Scientist: What surface does this 75-residue minibinder cover on its target, a cupin type-2 domain-containing protein from Pseudonocardiaceae?

Colleague: Mostly loops, with some strand and helix, where arginines and lysines lie among nonpolar side chains. All the structures and binding effects here are computed, not measured.

Scientist: The target sequence is: MTFRPAAEIGFSTKTTRFVAPGSVTNGEFGLFEWRMGPRQPGARPHFHKTFSESFYVLEGEITLFDGDEWVKGGEGDFLYVPPNRPHAFRNDSDADVRMLILFAPGIARENFFLEVGAAKGLSPEELETFYAKHDQYNL

The starting binder is: SLEELREYLEKVEKNDYDEETKQQIDNFIELIKKNGGKVTEDQLENFLDYAYNSGMLKGRSEYDKVAEKIRKEYV

The first trial changes binder glutamate 30 to glutamine in helix 2 and glutamate 45 to aspartate in helix 3. What happens?

Colleague: Predicted affinity is about the same, so the starting design remains the running best. Gln30 still rests against target Arg39. The shorter Asp45 loses the salt bridge to target Lys120, which seems dispensable in this setting.

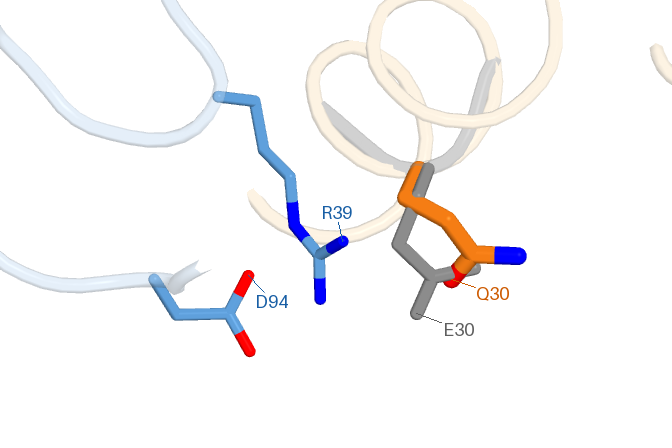
Glutamate 30 to glutamine is shown near target Arg39 and Asp94, with the old side chain gray, the new one orange and target residues blue. Here and below, any dashes link polar atoms that lie close in one sampled model; the description keeps to bonds found in a majority of the models.

Scientist: What about aspartate 42 to tryptophan and aspartate 49 to glutamine, both in helix 3?

Colleague: Predicted affinity decreases sharply. Asp42 only grazes target Lys14, while Asp49 forms a salt bridge with target Lys120. Removing two acids near lysines may be costly, but the variant cannot be placed reliably, so its contacts are unknown.

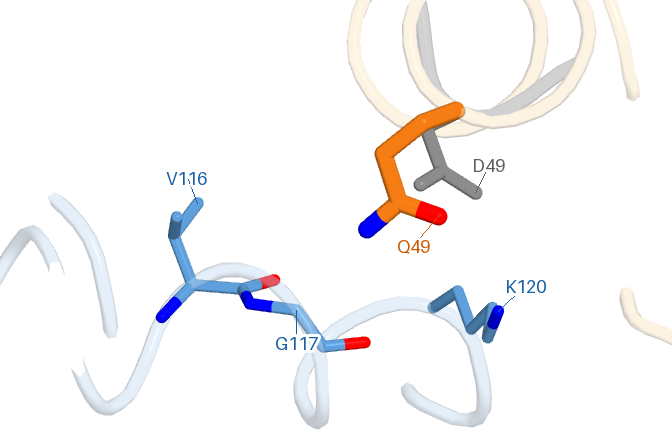
Aspartate 49 to glutamine is overlaid on the earlier pose, near target Val116, Gly117 and Lys120.

Scientist: And aspartate 49 to glutamine with serine 54 to aspartate, further along that helix?

Colleague: That is expected to reduce affinity. Gln49 gives up the bridge to target Lys120, while position 54 trades a backbone hydrogen bond to target Arg44 for a salt bridge. The new charge pair apparently cannot cover those losses.

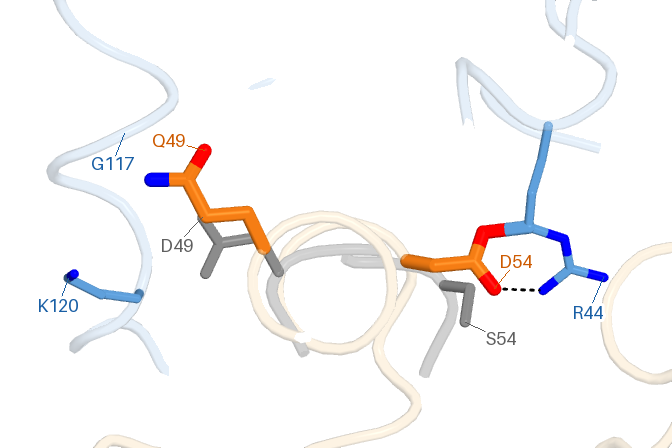
Serine 54 to aspartate and aspartate 49 to glutamine appear with target Arg44, Gly117 and Lys120.

Scientist: How about glutamine 23 to arginine in helix 2, with methionine 56 to phenylalanine in a loop?

Colleague: Predicted affinity hardly moves. Arg23 keeps the contact with target Arg90 but brings like charges together, perhaps offset by a new salt bridge from binder Glu20 to Arg90. Neither residue at 56 touches the target consistently.

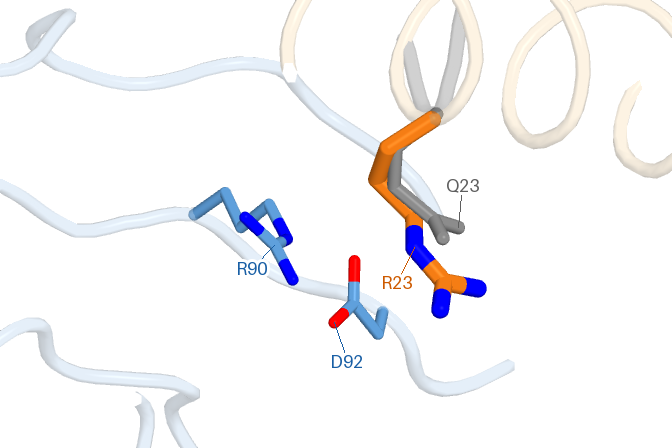
Glutamine 23 to arginine is drawn beside target Arg90 and Asp92.

Scientist: What comes of glutamate 20 to tyrosine and asparagine 27 to tryptophan, both in helix 2?

Colleague: A large decrease in predicted affinity, with no dependable pose. In the running best, Glu20 lies against target Arg44, Pro45 and Trp70, and Asn27 hydrogen bonds to target Arg39 and Asp92. Bulky rings may not fit, and tryptophan probably cannot reproduce both bonds.

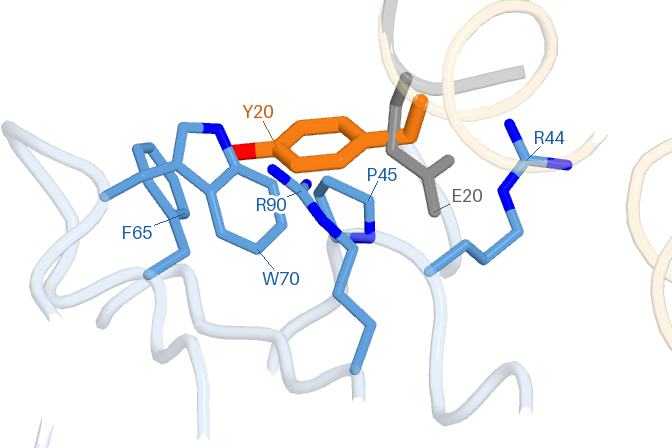
Glutamate 20 to tyrosine is overlaid on the earlier pose, near target Arg44, Pro45 and Trp70.

Scientist: And glutamate 20 to methionine, with asparagine 53 to tyrosine in helix 3?

Colleague: Expected affinity stays roughly level. Met20 keeps target Pro45 and Trp70 but loses Arg44. Position 53 leaves target Tyr131 to meet Ala119, Lys120 and Leu127, and hydrogen bonds to the target backbone. The contacts don't explain why this brings no gain.

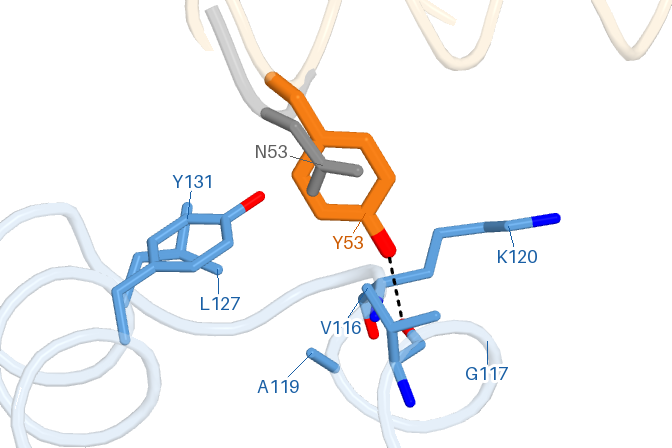
Asparagine 53 to tyrosine appears among target Val116, Ala119, Lys120, Leu127 and Tyr131.

Scientist: What about asparagine 46 to tryptophan and tyrosine 52 to phenylalanine, both in helix 3?

Colleague: Predicted affinity increases, and both mutations enter the running best. Trp46 loses a hydrogen bond to target Lys14 but covers Gly37 as well as Gln40. Phe52 loses tyrosine's hydrogen bonds to the target backbone and some packing, yet stays against target Lys120 and Leu127. The broad indole may outweigh those losses, though neither mutation is tested alone.

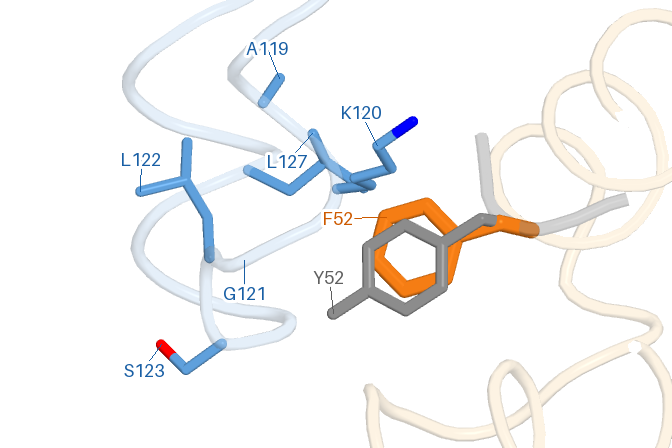
Tyrosine 52 to phenylalanine is shown with target Lys120, Gly121, Leu122 and Leu127.

Scientist: From there, what about glutamate 30 to lysine, with tyrosine 50 to valine in helix 3?

Colleague: The pair is expected to reduce affinity. Lys30 puts a positive charge beside target Arg39, and Val50 still meets target Pro41 but offers less surface. Either could contribute. Binder Lys34 also loses its salt bridge to target Asp94, and binder Phe52 its contact with target Leu127.

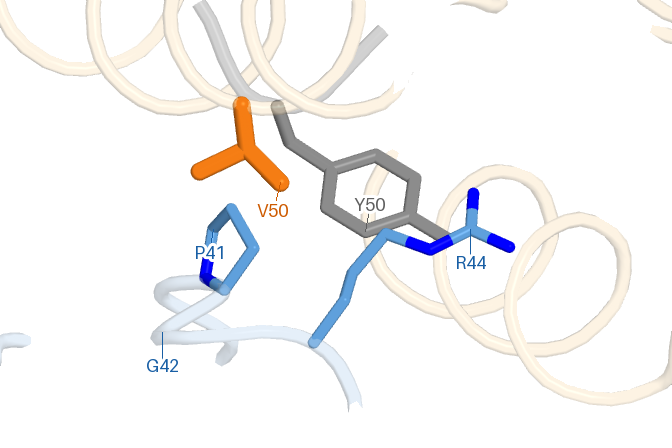
Tyrosine 50 to valine is drawn near target Pro41, Gly42 and Arg44.

Scientist: And tryptophan 46 to aspartate with asparagine 53 to phenylalanine?

Colleague: Predicted affinity is essentially unchanged, so neither is kept. Where Asn53 makes a backbone hydrogen bond to target Arg44, Phe53 nestles against target Val116, Ala119, Lys120 and Leu127. Asp46 retains target Gln40 but loses Gly37, so a gain and a loss may cancel.

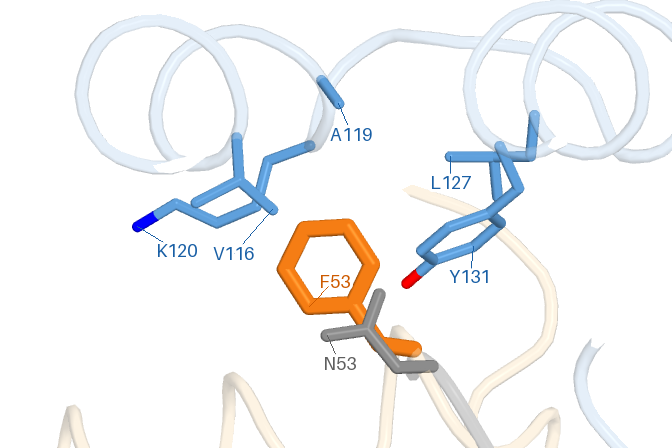
Asparagine 53 to phenylalanine appears among target Val116, Ala119, Lys120 and Leu127.

Scientist: What follows from glutamate 20 to methionine and leucine 31 to asparagine, in helix 2?

Colleague: Predicted affinity decreases. Met20 preserves the contacts with target Pro45 and Trp70. Asn31 stays against target Arg39 and adds a hydrogen bond to the backbone of Pro38. Leucine's nonpolar bulk may be worth more than that bond, though losing the charge at 20 could also matter.

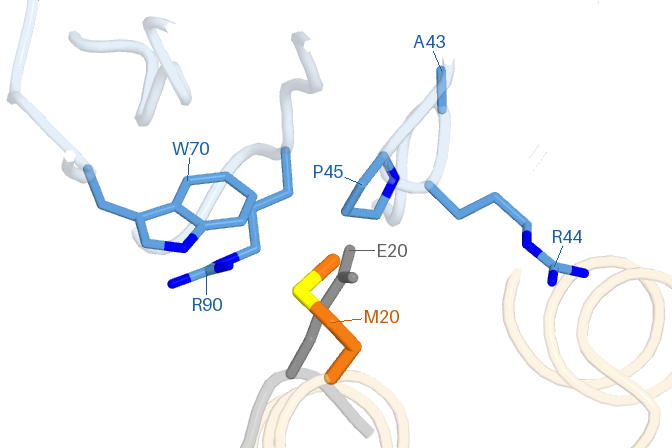
Glutamate 20 to methionine is shown near target Pro45, Trp70 and Arg90.

Scientist: How about tyrosine 50 to phenylalanine with asparagine 53 to phenylalanine?

Colleague: Together they are expected to enhance affinity, and both join the running best. Phe50 remains on target Pro41. Phe53 keeps the backbone hydrogen bond to target Arg44 and adds Val116, Ala119, Lys120 and Leu127. Burying that largely nonpolar patch plausibly helps, this time with binder Trp46 retained, but Phe50 may share the credit.

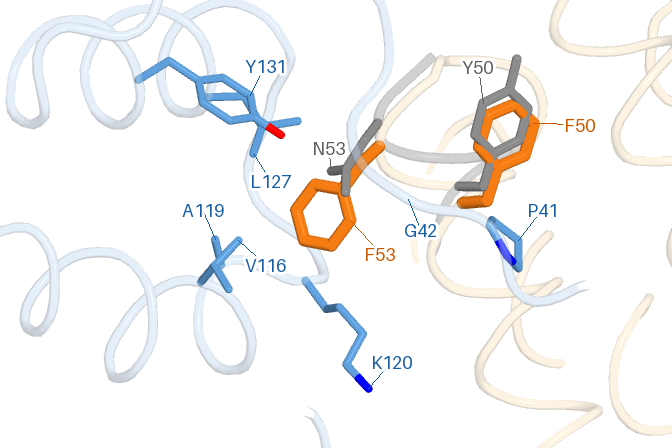
Asparagine 53 to phenylalanine and tyrosine 50 to phenylalanine appear with target Pro41, Val116, Ala119, Lys120 and Leu127.

Scientist: And leucine 31 to methionine with glutamate 45 to arginine?

Colleague: Predicted affinity decreases steeply, and the binder's placement becomes uncertain. In the running best, Leu31 touches target Arg39 and Glu45 bridges target Lys14 and Lys120. Arginine would probably repel both lysines, although Met31 cannot be ruled out as a cause.

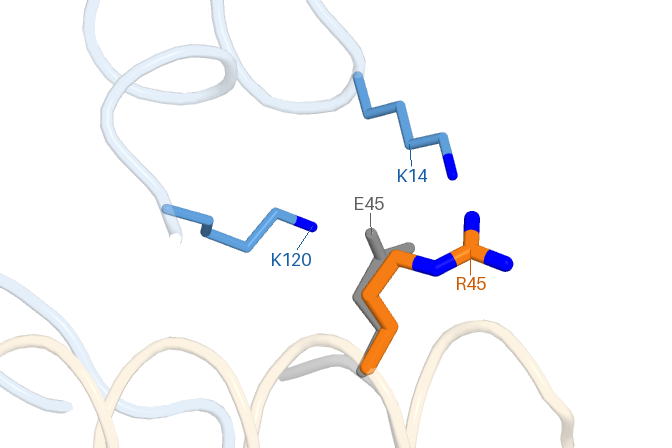
Glutamate 45 to arginine is overlaid on the earlier pose, near target Lys14 and Lys120.

Scientist: What about asparagine 27 to glutamate and aspartate 49 to glutamate?

Colleague: They are expected to reduce affinity greatly, and no trustworthy pose emerges. Both side chains lengthen, which may upset Asn27's bonds to target Arg39 and Asp92 and Asp49's bridge to target Lys120. Glu27 would also replace a hydrogen bond donor with a negative charge near target Asp92.

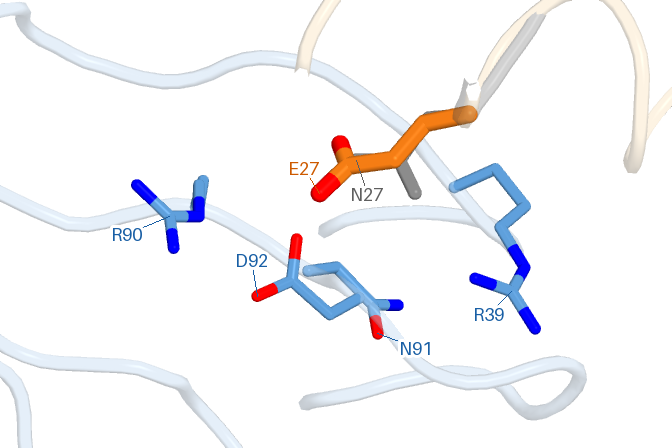
Asparagine 27 to glutamate is overlaid on the earlier pose, near target Arg39, Arg90 and Asp92.

Scientist: How do glutamate 45 to glutamine and phenylalanine 52 to aspartate fare?

Colleague: Predicted affinity decreases. Gln45 forfeits both salt bridges. Asp52 hydrogen bonds to the backbone of target Gly121 but lacks the ring's packing against Lys120, Gly121 and Leu127. Binder Phe53 and Tyr63 also lose target Lys120, suggesting that the whole cluster loosens.

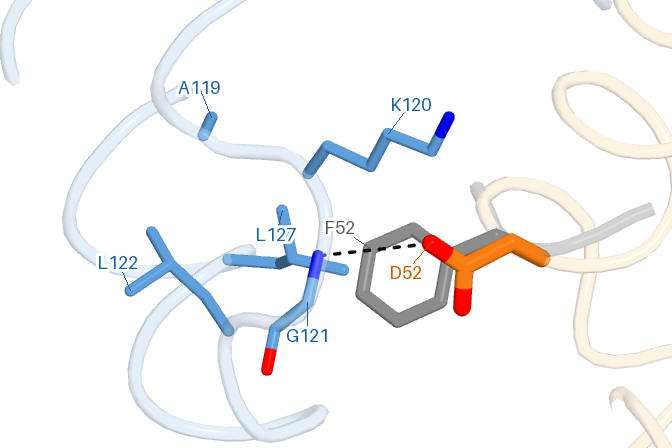
Phenylalanine 52 to aspartate is drawn with target Lys120, Gly121 and Leu127.

Scientist: And serine 1 to glycine at the binder's amino terminus, with arginine 60 to leucine in helix 4?

Colleague: Predicted affinity increases, making this the running best. Position 1 has no lasting target contact either way. Nor does Arg60, but Leu60 settles against target Lys120 and Gly121, and binder Tyr63 gains a hydrogen bond to that lysine. Replacing a positive charge with nonpolar surface could suit this spot, though the trial doesn't separate the two mutations.

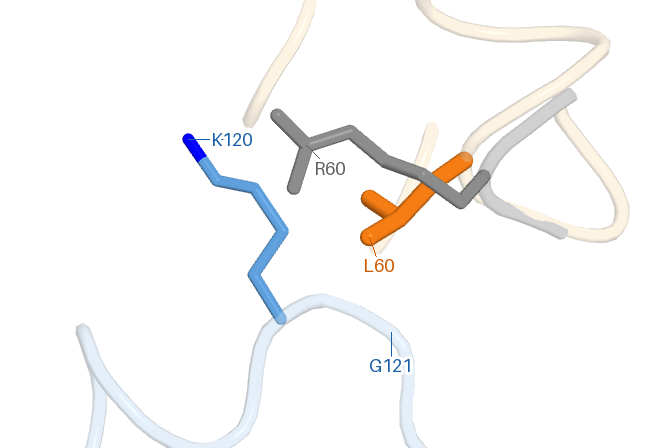
Arginine 60 to leucine is shown beside target Lys120 and Gly121.

Scientist: What about glutamine 24 to tyrosine and leucine 31 to alanine, in helix 2?

Colleague: That is expected to reduce affinity. Tyr24 keeps target Pro41 and reaches Arg90, whose salt bridge with binder Glu20, present in the running best, disappears. Ala31 retains target Arg39 but loses Pro38. Crowding at one position or lost packing at the other could be responsible.

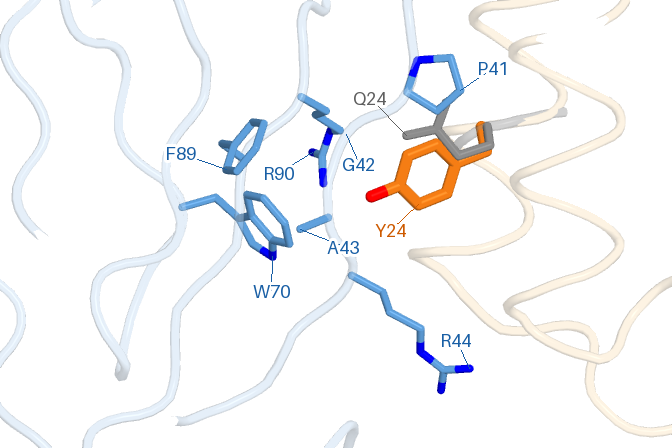
Glutamine 24 to tyrosine appears near target Pro41, Trp70 and Arg90.

Scientist: And glutamine 23 to serine with phenylalanine 53 to leucine?

Colleague: Predicted affinity decreases. Ser23 only brushes target Arg90, and Leu53 keeps just target Val116 from the ring's contacts. Both replacements seem too small to cover the same surface.

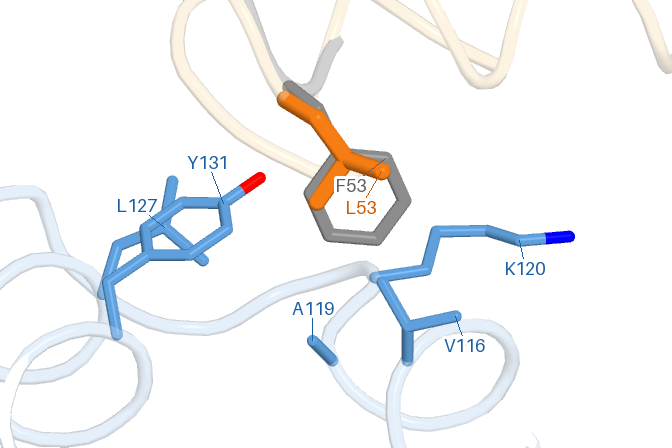
Phenylalanine 53 to leucine is drawn among target Val116, Ala119, Lys120 and Leu127.

Scientist: Which design comes out best overall?

Colleague: The one carrying Gly1, Trp46, Phe50, Phe52, Phe53 and Leu60. Its predicted affinity is far above the starting design's, and its interface is modelled with confidence. Its sequence is: GLEELREYLEKVEKNDYDEETKQQIDNFIELIKKNGGKVTEDQLEWFLDFAFFSGMLKGLSEYDKVAEKIRKEYV

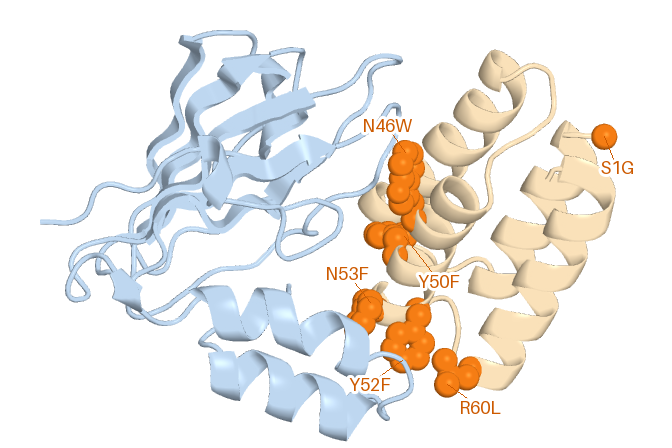
The whole final complex shows the target in pale blue and the binder in pale orange, with side chains that differ from the start as orange spheres.

Scientist: So what does this target want from a binder?

Colleague: The predictions favor surrounding target Lys120 with both charge and nonpolar surface. Binder Glu45 and Asp49 supply the acids, while Phe52, Phe53, Leu60 and Tyr63 pack around it, the two phenylalanines also reaching target Leu127. They favor aromatic side chains at binder 46 and 50 too, over the target loop from Gly37 to Pro41. On helix 2, they favor keeping Asn27 for hydrogen bonds to target Arg39 and Asp92, Leu31 against target Pro38 and Arg39, and Glu20 near target Arg90.

They disfavor positive charges at binder 30 and 45, replacing Asp49, enlarging Asn27, and smaller side chains at 31, 50, 52 or 53. Since the mutations all come in pairs, each preference is an inference. Overall, the predictions favor nonpolar coverage with matched charges, and an extra hydrogen bond or salt bridge does not reliably raise predicted affinity.